Client: How does a binder hold a surface where small nonpolar patches sit among lysines, an arginine and exposed backbone? My target is an AlpA family transcriptional regulator from Desulfovibrio, possibly just one domain of it, and I have a 94-residue minibinder.

Target: MYQERQERLIRAPEFMELLGIKKSKFYAAKKEGKIPSPVSLTKRSKAWPASTVERVIEDIKSGQLSL

Starting binder: PSRALRAARRIKREIRRVARQLERPRPDVRRIRREARRIQREIKRSALSKGARNMGNAQLDNLLIALRQGDLENAREVIRGAVRYLDYVERKLQ

Consultant: It has to cover the nonpolar patches while giving nearby polar groups partners in place of water. The binder's third helix lies against target P36, V39, R55 and V56, and its fourth runs past target K34, S37, K46 and L65. Every structure and effect on binding here comes from computation, not experiment. Each variant is compared with the best so far, the working design.

Client: What does Y88D do, in the binder's fourth helix?

Consultant: It is predicted to weaken binding. The tyrosine rests against target K34 and L65, while the aspartate variant has no reliable pose. A negative charge near lysine may look attractive, but it probably cannot replace the ring's broad surface.

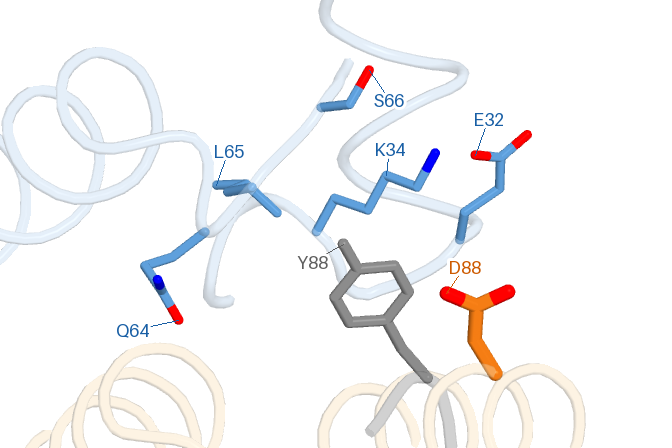
Y88D near target K34 and L65, with the old side chain gray, the new one orange and target residues blue, as in all the close-ups. Each close-up shows one of several predicted models, with close polar atoms joined by dashes; the text goes by what most predictions agree on, which may be fewer bonds.

Client: And M55F, in the third helix?

Consultant: Expect a weaker binder. The methionine fits against target P36, R55 and V56. With phenylalanine the binding arrangement is uncertain, though a rigid aromatic ring may be too bulky there.

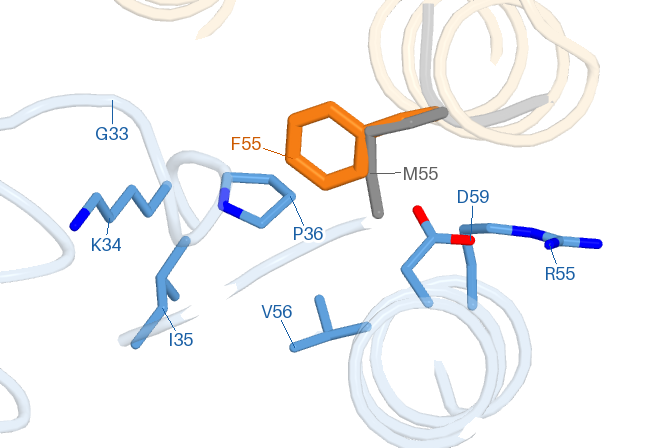
M55F laid onto the earlier design's pose, near target P36, R55 and V56.

Client: What about Y88M?

Consultant: This is also predicted to weaken binding, again without a trustworthy pose. Methionine is nonpolar, yet like aspartate it lacks the tyrosine ring. That suggests target K34 and L65 need more than a greasy neighbour.

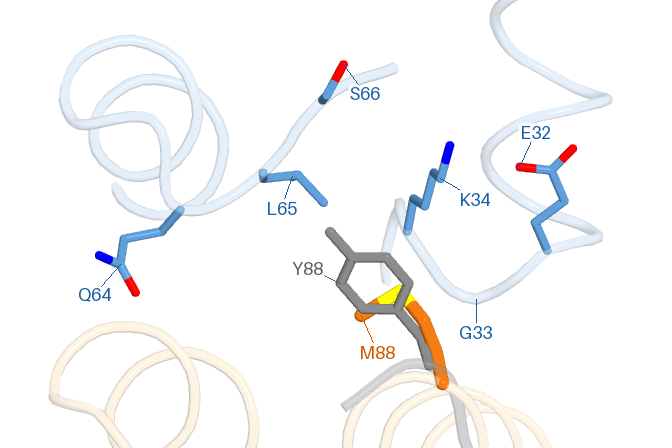
Y88M beside target K34, L65 and S66.

Client: How does N74R fare, in the fourth helix?

Consultant: The variant is expected to be a weaker binder. The asparagine hydrogen-bonds to the target's P38 backbone and to K46, which it also lies against. Arginine would bring bulk and positive charge beside that lysine, a plausible problem, although its placement is unresolved.

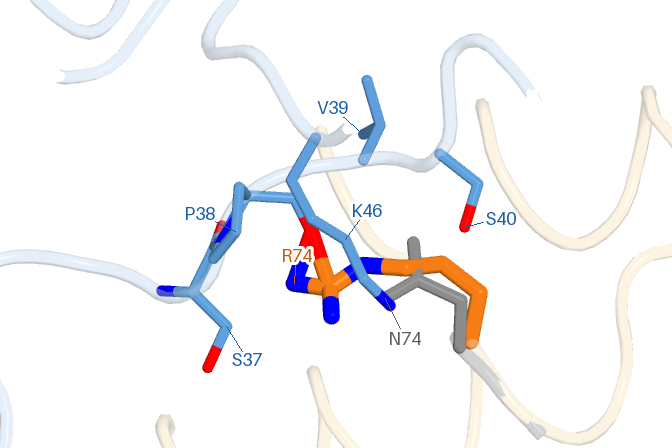
N74R near target P38 and K46.

Client: And A52E, in the third helix?

Consultant: Predicted binding is essentially unchanged. Alanine and glutamate both only graze target Q64, so the new charge seems to have little to act on. The starting sequence remains the working design.

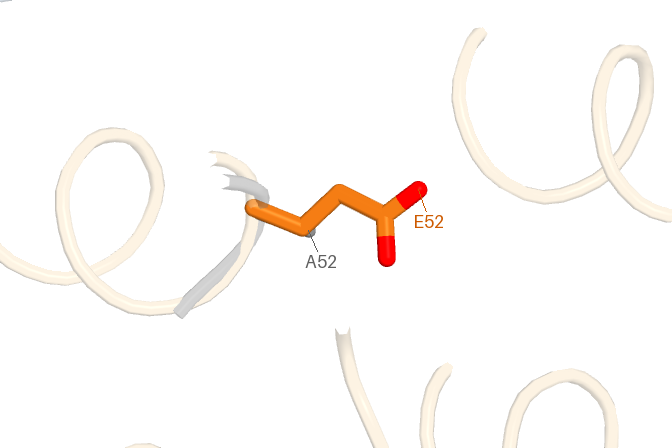
A52E, with no target residue close enough to draw.

Client: What happens with Q59N, further along that helix?

Consultant: It is predicted to strengthen binding greatly, and this variant becomes the working design. Both residues sit against target P36, so the contacts alone do not explain the gain. Asparagine keeps the amide but is one methylene shorter, which may let the helix settle more comfortably.

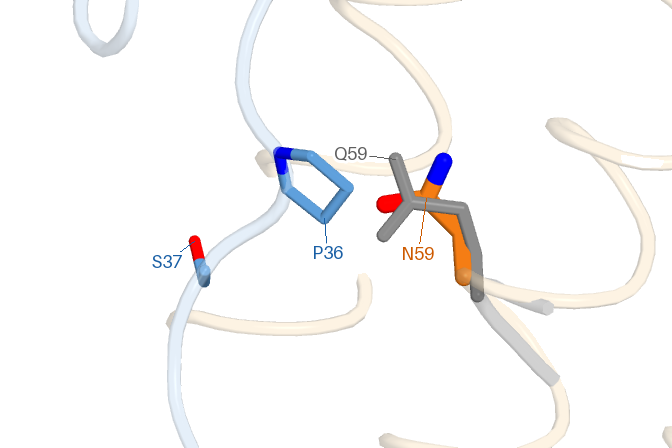
Q59N beside target P36 and S37.

Client: With N59 in place, what does Y85I do in the fourth helix?

Consultant: A much weaker binder is expected. The tyrosine only brushes target G33, yet the isoleucine variant cannot be placed with confidence. So light a contact hardly accounts for the loss; perhaps the ring also supports the binder's own shape.

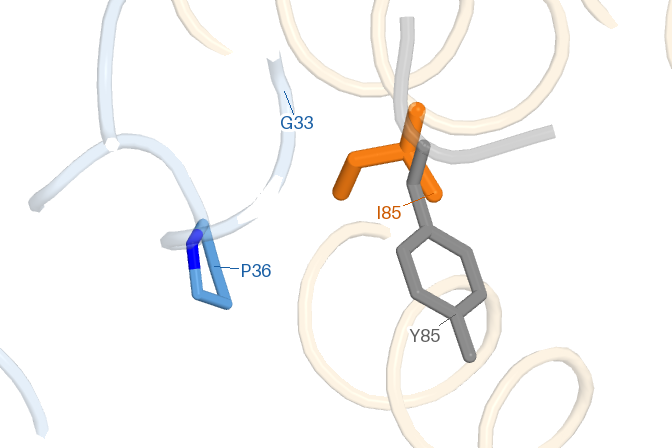
Y85I near target G33 and P36.

Client: And its neighbour, with L86M?

Consultant: The substitution is predicted to weaken binding. Neither side chain makes lasting contact with the target, but binder N59 loses its contact with target P36. The effect is presumably indirect, through the packing of the binder's helices.

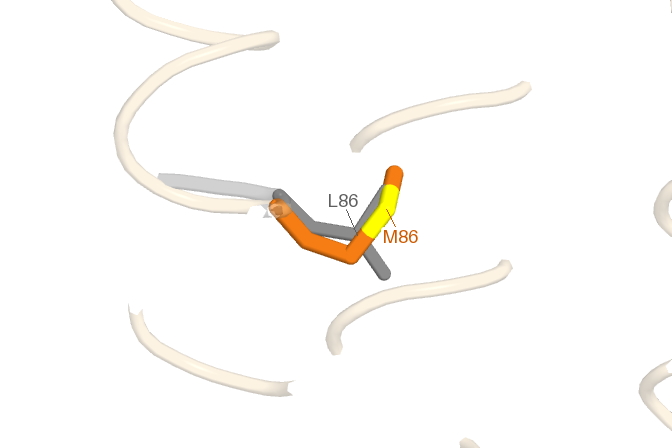
L86M, with no target residue within drawing range.

Client: What about E77S, also in the fourth helix?

Consultant: Binding is predicted to weaken sharply. In the working design, the glutamate forms a salt bridge with target K46. Serine has neither the charge nor the reach, and makes a backbone hydrogen bond to target S37 instead. Binder N59 and N74 also stop packing against target P36 and K46, respectively, so the salt bridge may help seat the wider interface.

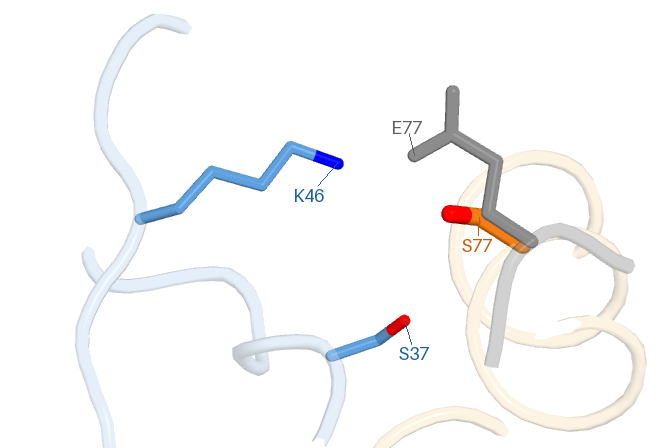
E77S near target S37 and K46.

Client: How does N54D turn out, in the third helix?

Consultant: It is expected to give a stronger binder, and it joins N59 in the working design. The asparagine already lies against target R55. Aspartate, nearly the same shape, keeps that contact and adds a salt bridge. The pairing apparently outweighs a new close approach between binder K50 and that same positively charged arginine.

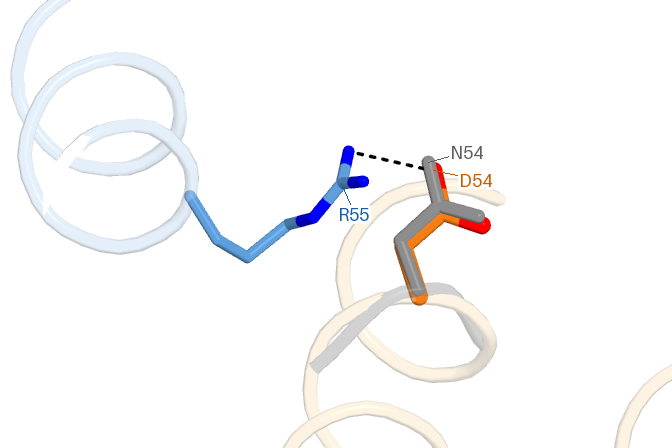
N54D beside target R55.

Client: What does L86M do now that D54 is present?

Consultant: Here it is predicted to weaken binding severely. Position 86 still has no steady partner on the target, but binder D54 loses both its packing and its salt bridge with target R55. Binder K50 also moves away from that arginine. In both backgrounds, then, methionine seems to disturb the third helix from a distance.

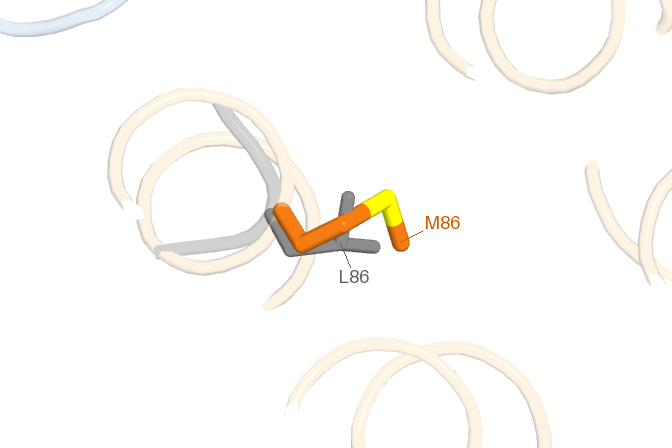
L86M in the design carrying D54, with no target residue near enough to show.

Client: And G81A, in the fourth helix?

Consultant: The expectation is a weaker binder. Glycine scarcely reaches target S37, whereas alanine presses against it, and binder Y88 gains a hydrogen bond to the target's S66 backbone. Those added contacts do not explain a loss. Possibly even a methyl group crowds this spot.

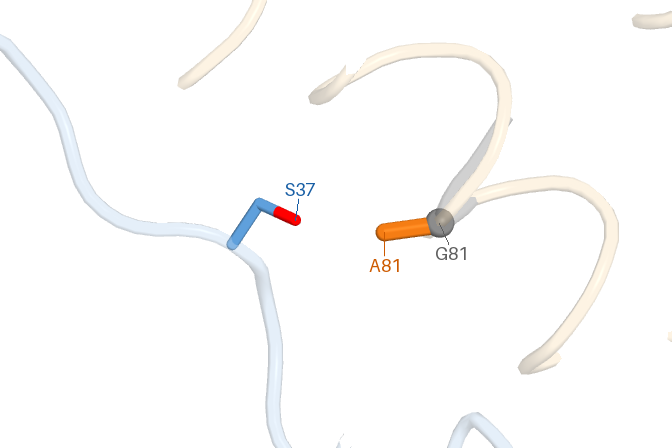
G81A next to target S37.

Client: Back in the third helix, what about M55L?

Consultant: This is predicted to strengthen binding substantially, so L55 enters the working design alongside D54 and N59. Leucine meets the same target residues as methionine: P36, R55 and V56. Being branched and less flexible, it may fill the space more snugly, without phenylalanine's bulk. Elsewhere, binder Y88 gains a hydrogen bond to the target's S66 backbone, and binder K50 no longer sits close to target R55, either of which could contribute.

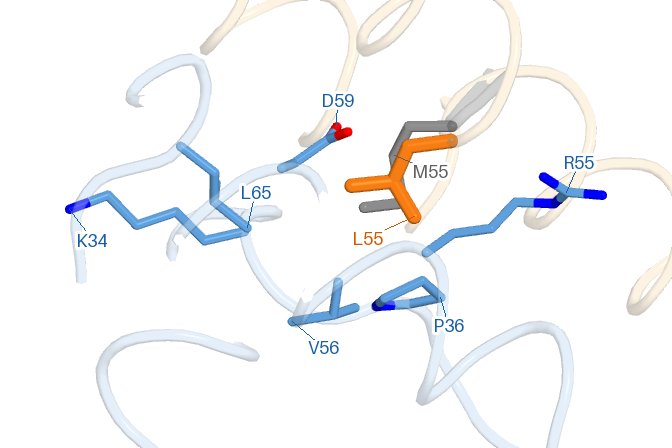
M55L among target P36, R55 and V56.

Client: What does N62R do, in the same helix?

Consultant: It is expected to make a far weaker binder. The asparagine hydrogen-bonds to the target's S37 backbone while nestling against V39 and P49. No dependable pose emerges for arginine, whose long, charged side chain probably cannot fit where the small amide does.

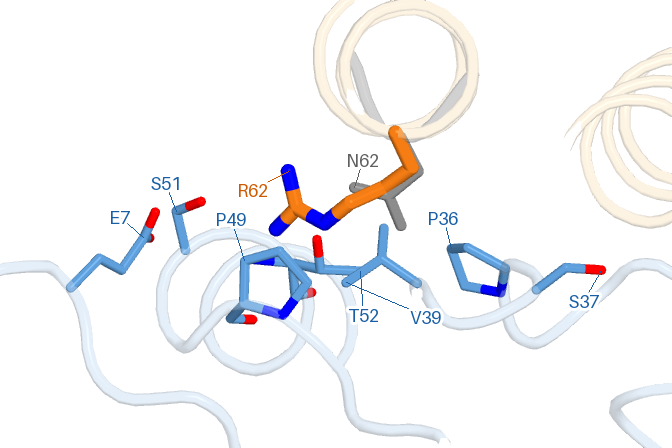
N62R laid onto the earlier design's pose, near target S37, V39 and P49.

Client: And R84K, in the fourth helix?

Consultant: Predicted binding stays about level, so the working design keeps its arginine. Both residues hydrogen-bond to the target's K31 backbone. Lysine avoids the arginine's close approach to target K30, but it is still positive, and the shift seems to matter little.

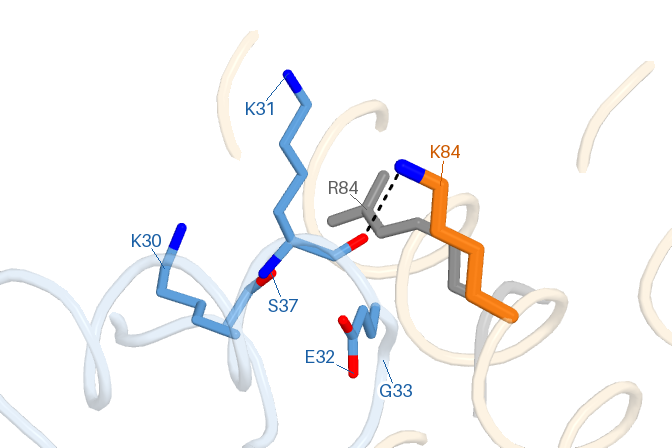
R84K near target K30 and K31.

Client: How about N74S?

Consultant: That substitution is predicted to weaken binding. The asparagine hydrogen-bonds to the target's P38 backbone and leans on K46, whereas serine only skims P38, V39, S40 and K46. Binder Q69 also loses its packing against target S40, although binder E77 gains a backbone hydrogen bond to target S37. With arginine also unfavorable, this position appears to suit a neutral amide of intermediate reach.

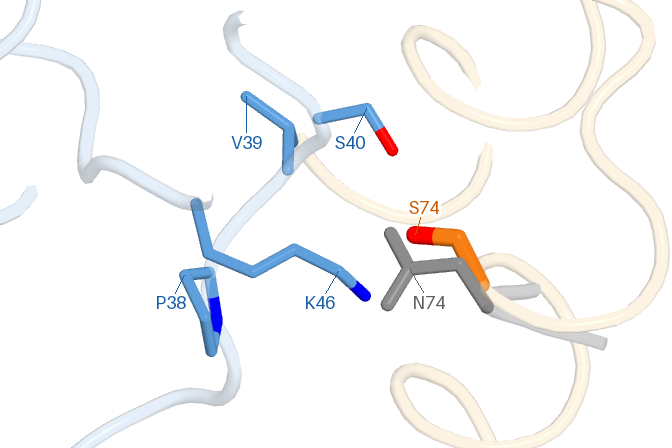
N74S beside target P38, V39, S40 and K46.

Client: Which design is best overall?

Consultant: The one carrying N54D, M55L and Q59N, all in the third helix. It is expected to be a much stronger binder than the starting design, and its interface is modelled with confidence, though whether it really binds is unknown.

Final binder: PSRALRAARRIKREIRRVARQLERPRPDVRRIRREARRIQREIKRSALSKGARDLGNANLDNLLIALRQGDLENAREVIRGAVRYLDYVERKLQ

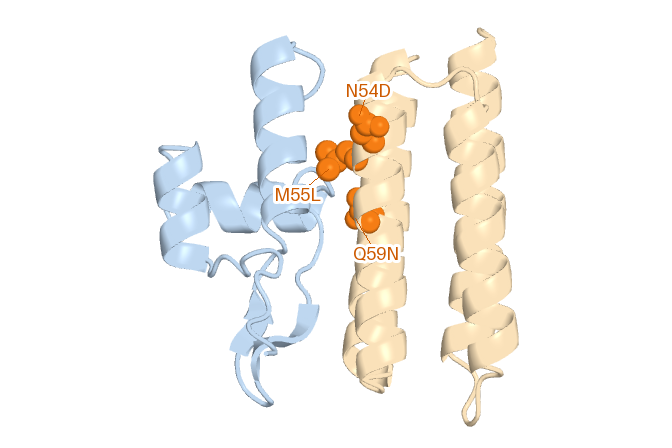
The whole final complex, with the target pale blue, the binder pale orange and the side chains that differ from the start as orange spheres.

Client: So what does this target want from a binder?

Consultant: The predictions favor compact, well-matched side chains on the third helix: leucine at 55 against target P36, R55 and V56, a short amide at 59 over P36, and aspartate at 54 paired with R55. They favor asparagine at binder positions 62 and 74, where it reaches the backbone of target S37 and P38, respectively.

On the fourth helix, they favor tyrosine at 88 against target K34 and L65, and at 85 beside G33. Glutamate at 77 is preferred near the target's lysines, pairing with K46 in an earlier model and K30 in the final one. Glycine at 81 and leucine at 86 are worth keeping despite little or no target contact, while binder positions 52 and 84 tolerate the substitutions tried.

The predictions argue against phenylalanine at 55, arginine at 62 or 74, serine at 74 or 77, and giving up either tyrosine ring. They also caution against judging by contacts alone, since an added contact can accompany weaker predicted binding, and a better fit can involve the very same partners.